# A nanobody against a PemK/MazF family toxin

The target was a PemK/MazF family toxin from a type II toxin-antitoxin system of a Verrucomicrobiota bacterium. Its site combined largely nonpolar strands with a neighboring loop rich in charged residues.

Target sequence: MRLELFSSVREGDQPNLVCLQNSKLTALPTVLVCPLKESMAMTPLRVRFSLGGKDWVVACDLLRPIHRQGLRPMGYLDEKTSVEIVQTFLRILPGPFAEAGLRPGFRYERRGR

Starting nanobody sequence: QVQLQESGGGLVQAGGSLRLSCKASGITLSKNTTTWYRQAPGKERELVALIKPDGDTDTVDSVKGRFTISRDNVQNTVYLEMNNLKPEDTAVYYCNAFDVDSMREYWGQGTQVTVSS

Predicted structure:
């Protein structure tokens, strides 16, 4: 799976938000997003990755809902980076989801009830 | 080195049809989202249709049922088939692609579509 990238800036040519919302939830008027920046302070809830000759950081701890109206869709992160971001985000959730996010390389494939 | 080349624009009577093409080099369109935008004089650029890497498409309501976006992976080309054209469809149409490998957005030069009443 690949996480969608948005821009909240009308004239920018780079994304500044990563969408963590399940792509099948298309009817909802809001989406859950995290900031994507070339630089920010690192914490265990933030993911740094290199792409396009630059370093990028996603702050999973700064998750927020934003109305779809006003977001410009830009594209999708690669699968490896997307999985790492989701795994890091899972550490925010209580119970077994937090433990799943702490395991290196773990992918959560259990169908929920 | 990424280039997007639009073609297929022109002058057409209302009710007519056009097919726009966006041929890409330096970027693989089947790996990336490709979007058609349009901009009429004095108006802001608006999204018209997009096609995702998995082939899923989305179109704005004002052109739904009239415009169809598609991709030819062998030719590395995205198309916009425009049917039942109306004067309000008059605009410059731009091809846009986001390249995940460079984390950059690229634009074509645009092609003019003019629909006369």

Numbering was sequential along each chain, with no antibody scheme applied. The target's strands presented E4, L5, L51, W56 and the stretch from R72 to G75, while its loops supplied R10, E11, D13 to P15, G52 and Y76. The nanobody approached mainly through CDR3, with support from CDR2 and the framework.

Structures and outcomes were computed rather than measured, each effect coming from a comparison of predicted interfaces. Every step began from the working design, the best so far, and was judged against it. All mutations were in the binder.

## Step 1: M103L and E105M

In CDR3, M103 lay against target L5, L51, W56 and L77. E105 formed a salt bridge with target R72, a backbone hydrogen bond with D13 and a contact with M74. Together, M103L and E105M were predicted to impair binding severely. No reliable complex emerged, so the cost of reshaping a nonpolar contact could not be separated from that of removing a charge.

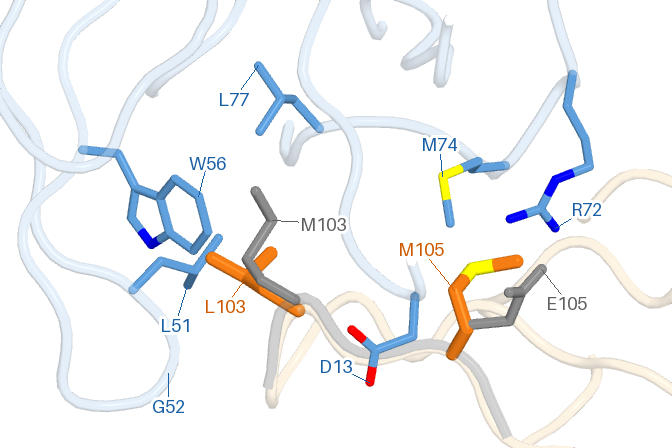
M103L and E105M overlaid on the earlier pose near target D13, L51, W56 and R72, with old side chains gray, new ones orange and target residues blue. Throughout, dashed lines are the polar contacts of just the one model drawn; a bond that most other predictions lack is treated as absent in the text.

## Step 2: T33V

T33 in CDR1 only grazed target M74, G75 and Y76. With T33V introduced, the predicted verdict for binding was improvement, and the mutation entered the working design.

Valine settled against target M74 and the pose shifted. Binder K52 left target Y76 for P73 and a salt bridge with E4, binder N96 gained a hydrogen bond to target R72, and binder L47 lost its contact with P73. Replacing a hydroxyl with a methyl group likely suited this nonpolar surface while adding little bulk.

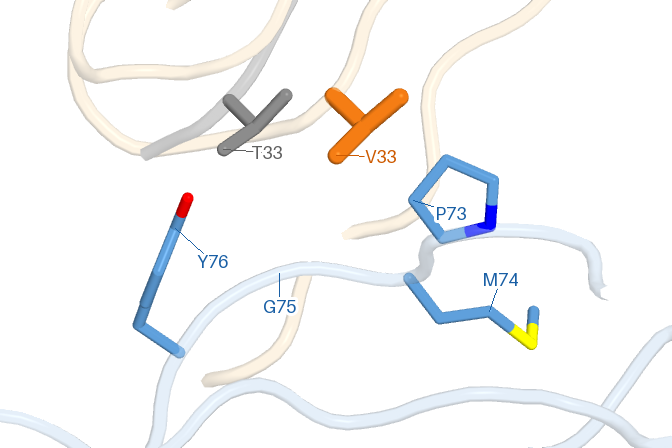
T33V beside target P73, M74, G75 and Y76.

## Step 3: K52Y and D54I

In CDR2, K52 paired with target E4 and leaned on P73, while D54 brushed Y76. Predicted binding by the K52Y and D54I variant trailed far behind that of the working design. Its placement was uncertain. Loss of the salt bridge was a plausible cause, although neither mutation was tested alone.

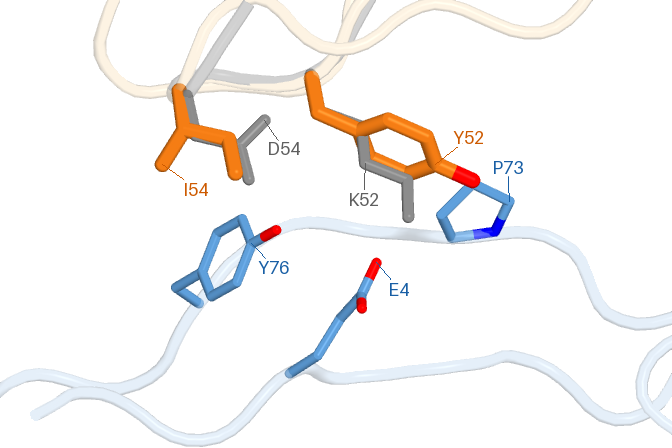
K52Y and D54I overlaid on the earlier pose near target E4, P73 and Y76.

## Step 4: V33H and F98L

V33 touched target M74, and the ring of F98 in CDR3 lay against target P15 and M74. The combination of V33H and F98L was predicted to weaken binding greatly. No dependable pose was found. A larger, polar group and a lost aromatic ring could each have disturbed the fit around M74.

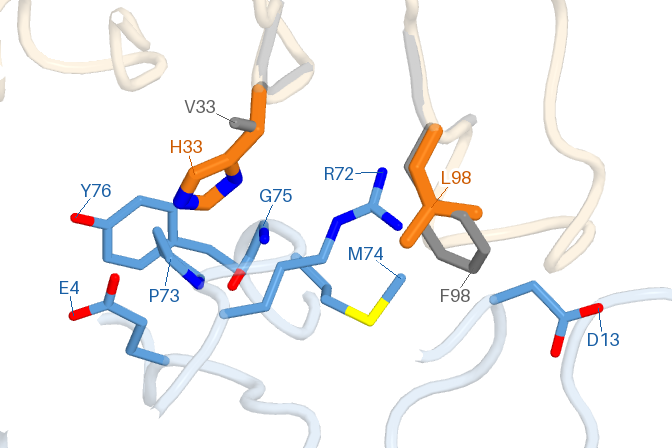
V33H and F98L overlaid on the earlier pose near target R72, P73 and M74.

## Step 5: P53R and F98L

P53 in CDR2 rested on target Y76, and F98 on P15 and M74. With P53R and F98L introduced, the computed verdict was severe impairment of binding. The complex was again poorly defined. Suspicion fell on F98L, shared with the preceding step, but removing proline might also have loosened CDR2.

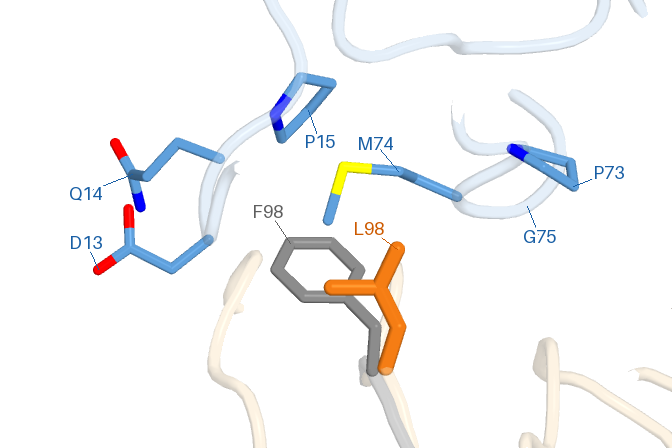
F98L overlaid on the earlier pose near target P15 and M74.

## Step 6: F98I

F98I alone replaced the ring contacting target P15 and M74 with a branched aliphatic group. Modelled binding fell far short of the working design's. The variant could not be placed with confidence, suggesting that hydrophobicity was insufficient here and that phenylalanine's reach or flat face mattered.

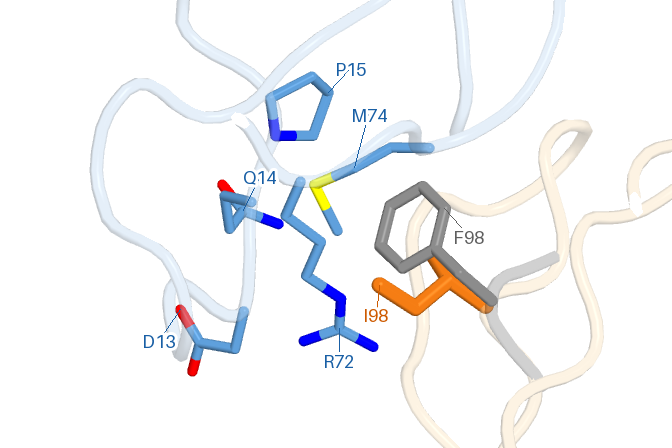
F98I overlaid on the earlier pose near target P15, R72 and M74.

## Step 7: V33I

V33I added one carbon to the side chain touching target M74. It was predicted to impair binding severely. Isoleucine contacted the whole target stretch from P73 to Y76, and binder V100 reached Y76, but binder K52 lost touch with P73. Broader contact did not mean a better fit: the extra bulk may have wedged the surfaces out of their preferred alignment.

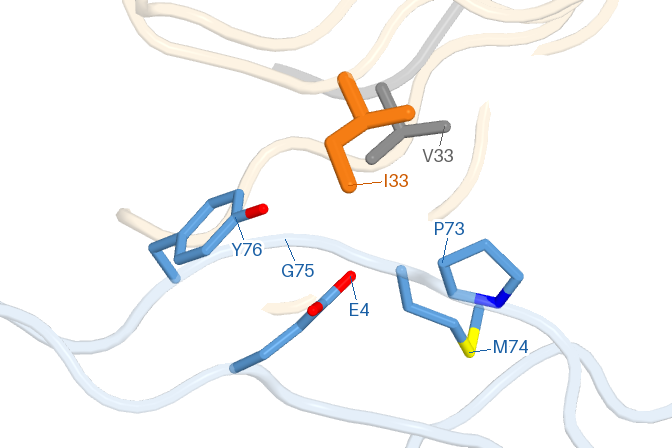
V33I beside target P73, M74, G75 and Y76.

## Step 8: V33I and F98V

V33 and F98 both met target M74, with F98 also reaching P15. When V33I and F98V were introduced, the predicted verdict was a large loss of binding. No credible pose remained. V33I had already been costly alone, and shrinking position 98 offered no rescue.

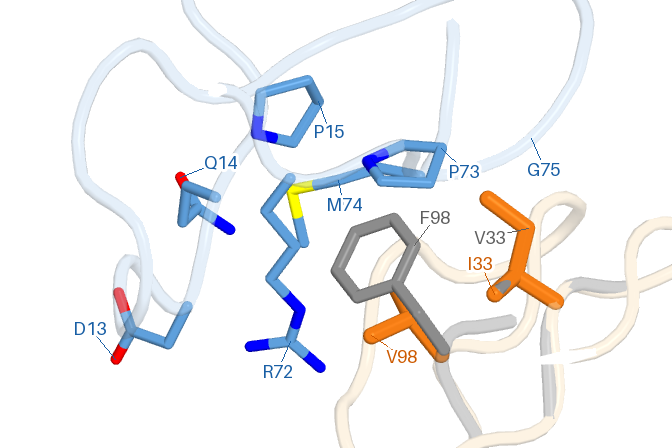
F98V and V33I overlaid on the earlier pose near target P15, P73 and M74.

## Step 9: D101N and E105N

In CDR3, D101 made a backbone hydrogen bond with target G52. E105 formed a salt bridge with target R72 but also lay against the similarly charged D13. Predicted binding by the D101N and E105N variant surpassed that of the working design, and both mutations were retained.

N101 preserved the backbone bond, while N105 hydrogen-bonded to target R72 and the backbone of D13. A neutral amide plausibly served both neighbors without repelling the aspartate, although the gain could be assigned only to the pair of mutations.

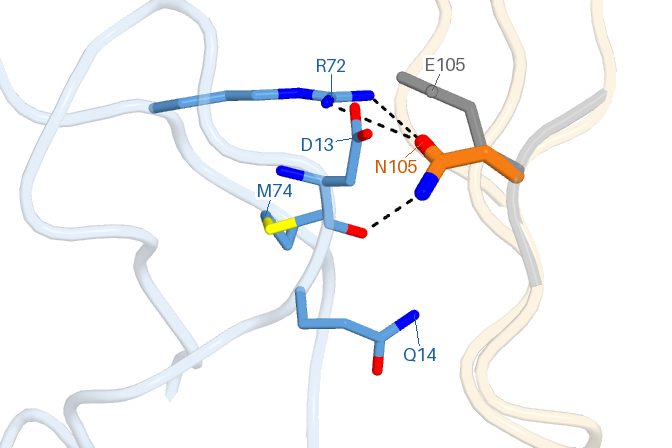
E105N beside target D13, Q14, R72 and M74.

## Step 10: L50E and N96W

L50 in CDR2 covered target P73, and N96 in CDR3 hydrogen-bonded to R72. L50E with N96W was predicted to weaken binding sharply.

E50 formed a salt bridge with target R72, and W96 pressed against D13, R72 and M74. The arginine gained a hydrogen bond with binder T35 but lost the one with N105. The new interactions apparently did not repay the lost nonpolar contact and the rearranged polar network.

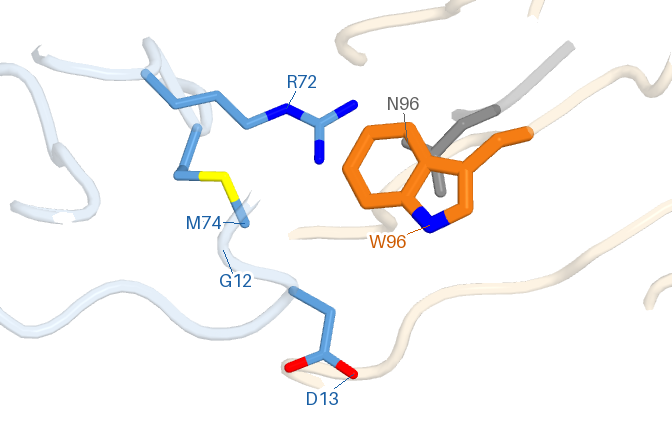
N96W beside target D13, R72 and M74.

## Step 11: L50I

L50I moved the branch point of the side chain resting on target P73. The computed verdict for binding was essentially no change, and leucine stayed. Isoleucine kept the same contact, suggesting some freedom in nonpolar shape here.

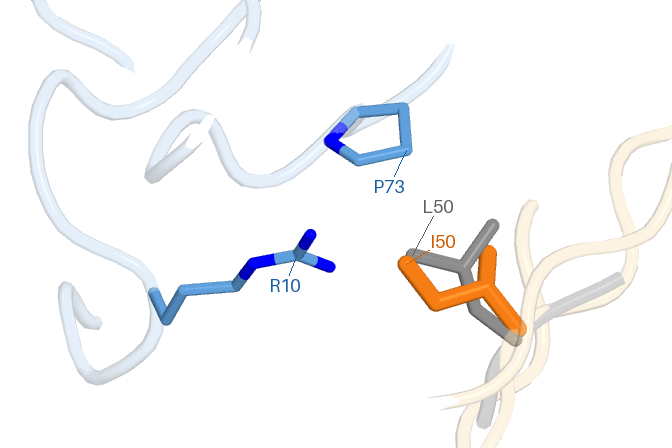
L50I beside target R10 and P73.

## Step 12: L50W and N105K

L50 contacted target P73, while N105 linked R72 and the D13 backbone. Predicted binding by the L50W and N105K variant trailed that of the working design.

Tryptophan still met target P73, but lysine lay against D13 without the amide's hydrogen bonds. Also lost were binder D58's salt bridge with target R10, binder N96's hydrogen bond to R72 and binder M103's backbone bond to Q14. Added bulk, positive charge near R72, or both may have unsettled these interactions.

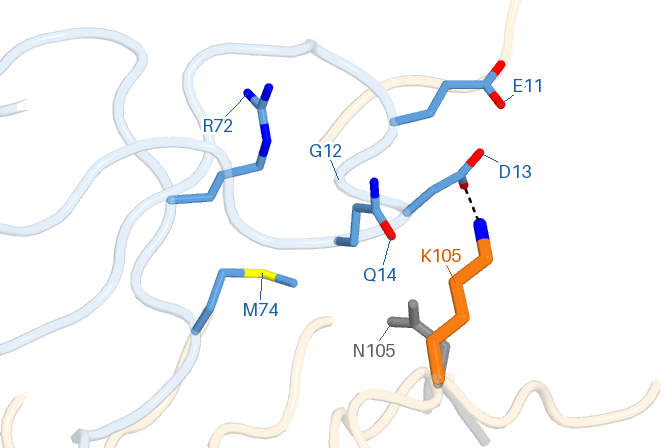
N105K beside target D13, Q14 and R72.

## Step 13: N105I

N105I removed the amide bonded to target D13 and R72. This mutation was predicted to impair binding greatly. Isoleucine contacted target D13 and M74. Elsewhere, binder V100 lost target L5 and G75, while binder M103 gained L5 but gave up its backbone bond to Q14. Nonpolar contact seemed a poor substitute for hydrogen bonds that helped position CDR3.

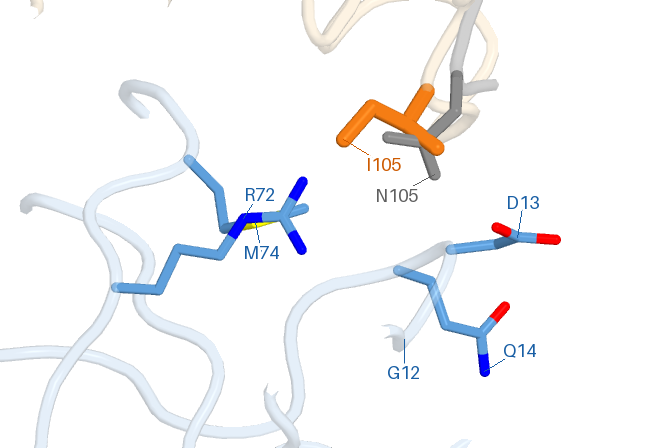
N105I beside target D13, R72 and M74.

## Step 14: K52W and N105E

K52 engaged target E4 and P73, and N105 bonded to D13 and R72. With K52W and N105E introduced, the expected verdict for binding was severe impairment. No trustworthy arrangement emerged. The pair removed a salt bridge and restored a negative charge near target D13, either of which could have contributed.

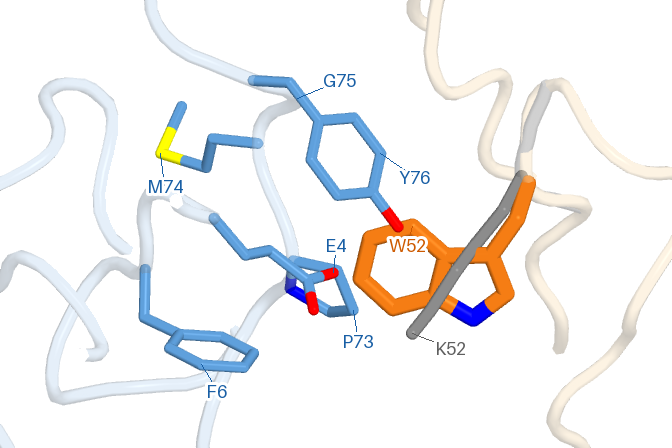
K52W overlaid on the earlier pose near target E4, P73 and Y76.

## Step 15: V33P and N105I

V33 now lay against target P73 and M74, while N105 held D13 and R72. Modelled binding by the V33P and N105I variant lagged far behind the working design's. Its pose was unresolved. Proline might have distorted CDR1, but N105I had been very damaging by itself, leaving proline's share unknown.

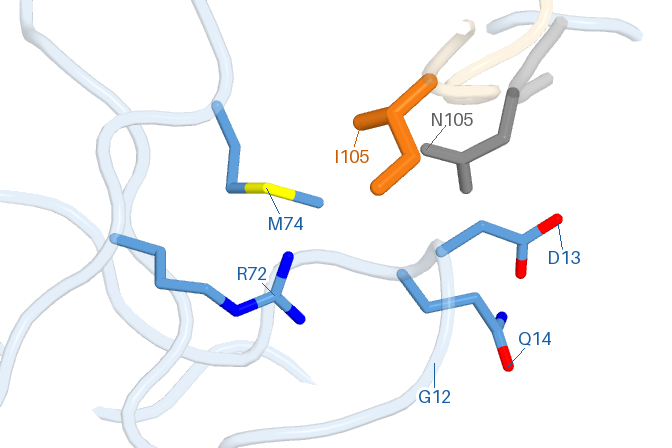
N105I near target G12, D13, Q14 and R72.

## Step 16: L50F and N96R

L50 sat against target P73, and N96 hydrogen-bonded to R72. Together, L50F and N96R made little difference to predicted binding, and neither was kept.

Phenylalanine maintained contact with target P73, and R96 lay along M74. Target R72 lost its hydrogen bonds to binder positions 96 and 105, and binder D58 lost its salt bridge with R10. New packing may have compensated, though the contacts did not clearly explain the tolerance.

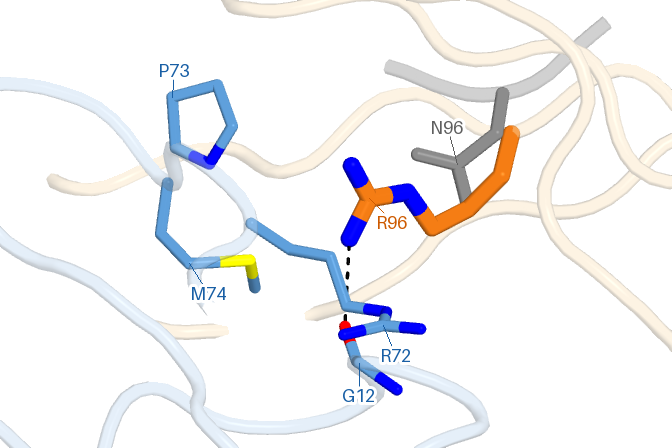
N96R beside target R72, P73 and M74.

## Step 17: N32V and S102K

N32 in CDR1 had no persistent target contact, and S102 in CDR3 only skimmed target G52. With N32V and S102K introduced, the predicted verdict was improved binding, and both joined the working design.

V32 still made no lasting contact and K102 remained marginal, while framework Y37 gained contact with target R72. The mutated residues' contacts did not explain the gain, which might have reflected loop conformation or overall charge.

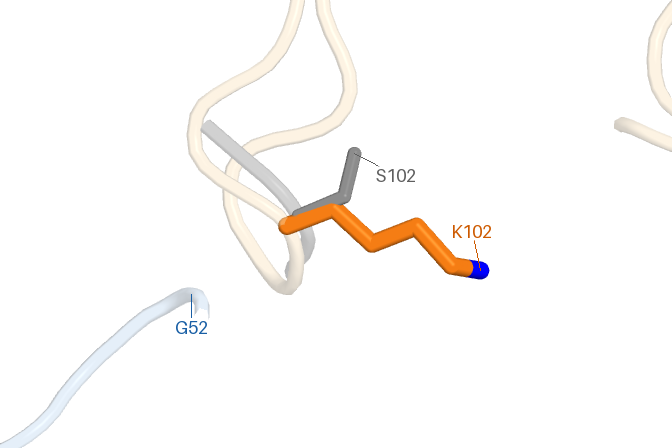
S102K beside target G52.

## Step 18: L50I and M103S

L50 touched target P73, and M103 nestled against P15, L51 and W56. Predicted binding by the L50I and M103S variant fell far below that of the working design. No reliable placement was obtained. Because L50I had been neutral in an earlier background, the likelier cause was M103S, whose short, polar side chain could hardly cover this hydrophobic patch.

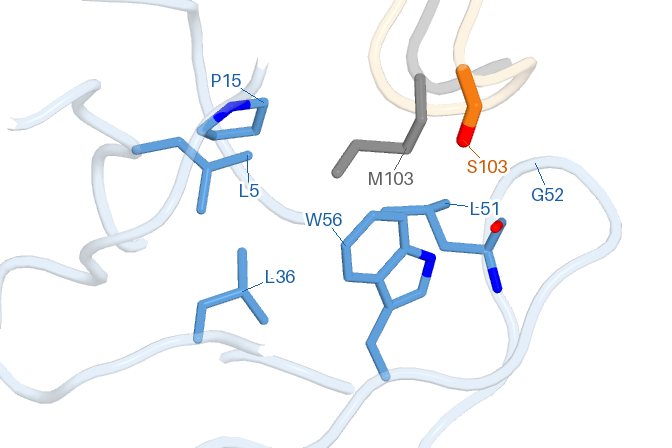
M103S overlaid on the earlier pose near target P15, L51 and W56.

## The resulting design

The best design overall came from step 17 and carried N32V, T33V, D101N, S102K and E105N. Its predicted binding was far better than that of the starting nanobody, and its interface was modelled with confidence.

Final sequence: QVQLQESGGGLVQAGGSLRLSCKASGITLSKVVTTWYRQAPGKERELVALIKPDGDTDTVDSVKGRFTISRDNVQNTVYLEMNNLKPEDTAVYYCNAFDVNKMRNYWGQGTQVTVSS

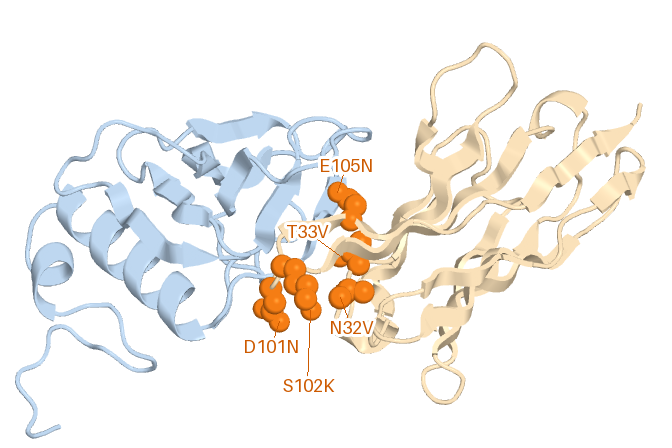
The whole final complex, with the target pale blue, the binder pale orange and side chains differing from the start as orange spheres.

## What the target wanted from a binder

The predictions favored a closely fitted nonpolar center. Binder position 33 was best served by valine against target P73 and M74, ahead of polar threonine and larger isoleucine. Position 98 called for phenylalanine against target P15 and M74. Methionine at 103 suited the patch of target P15, L51 and W56, although it was changed only in paired mutations. Binder V100 extended this surface to target L5 and G75.

Around that center, the favored design matched the target's polar groups. Asparagine at binder position 105 bridged target R72 and the D13 backbone, with binder Y37 and N96 also bonding to R72. Binder K52 and D58 complemented target E4 and R10, respectively, and the backbone at binder position 101 held target G52. Position 50 accepted leucine or isoleucine, and also phenylalanine when paired with N96R. V32 and K102 were favored together, for reasons that remained unclear.

The predictions argued against enlarging position 33, removing the ring at 98, shortening 103, or placing a nonpolar side chain at 105. Charged residues at 105 and aromatic replacements for K52 also appeared unfavorable, though only on the evidence of paired mutations.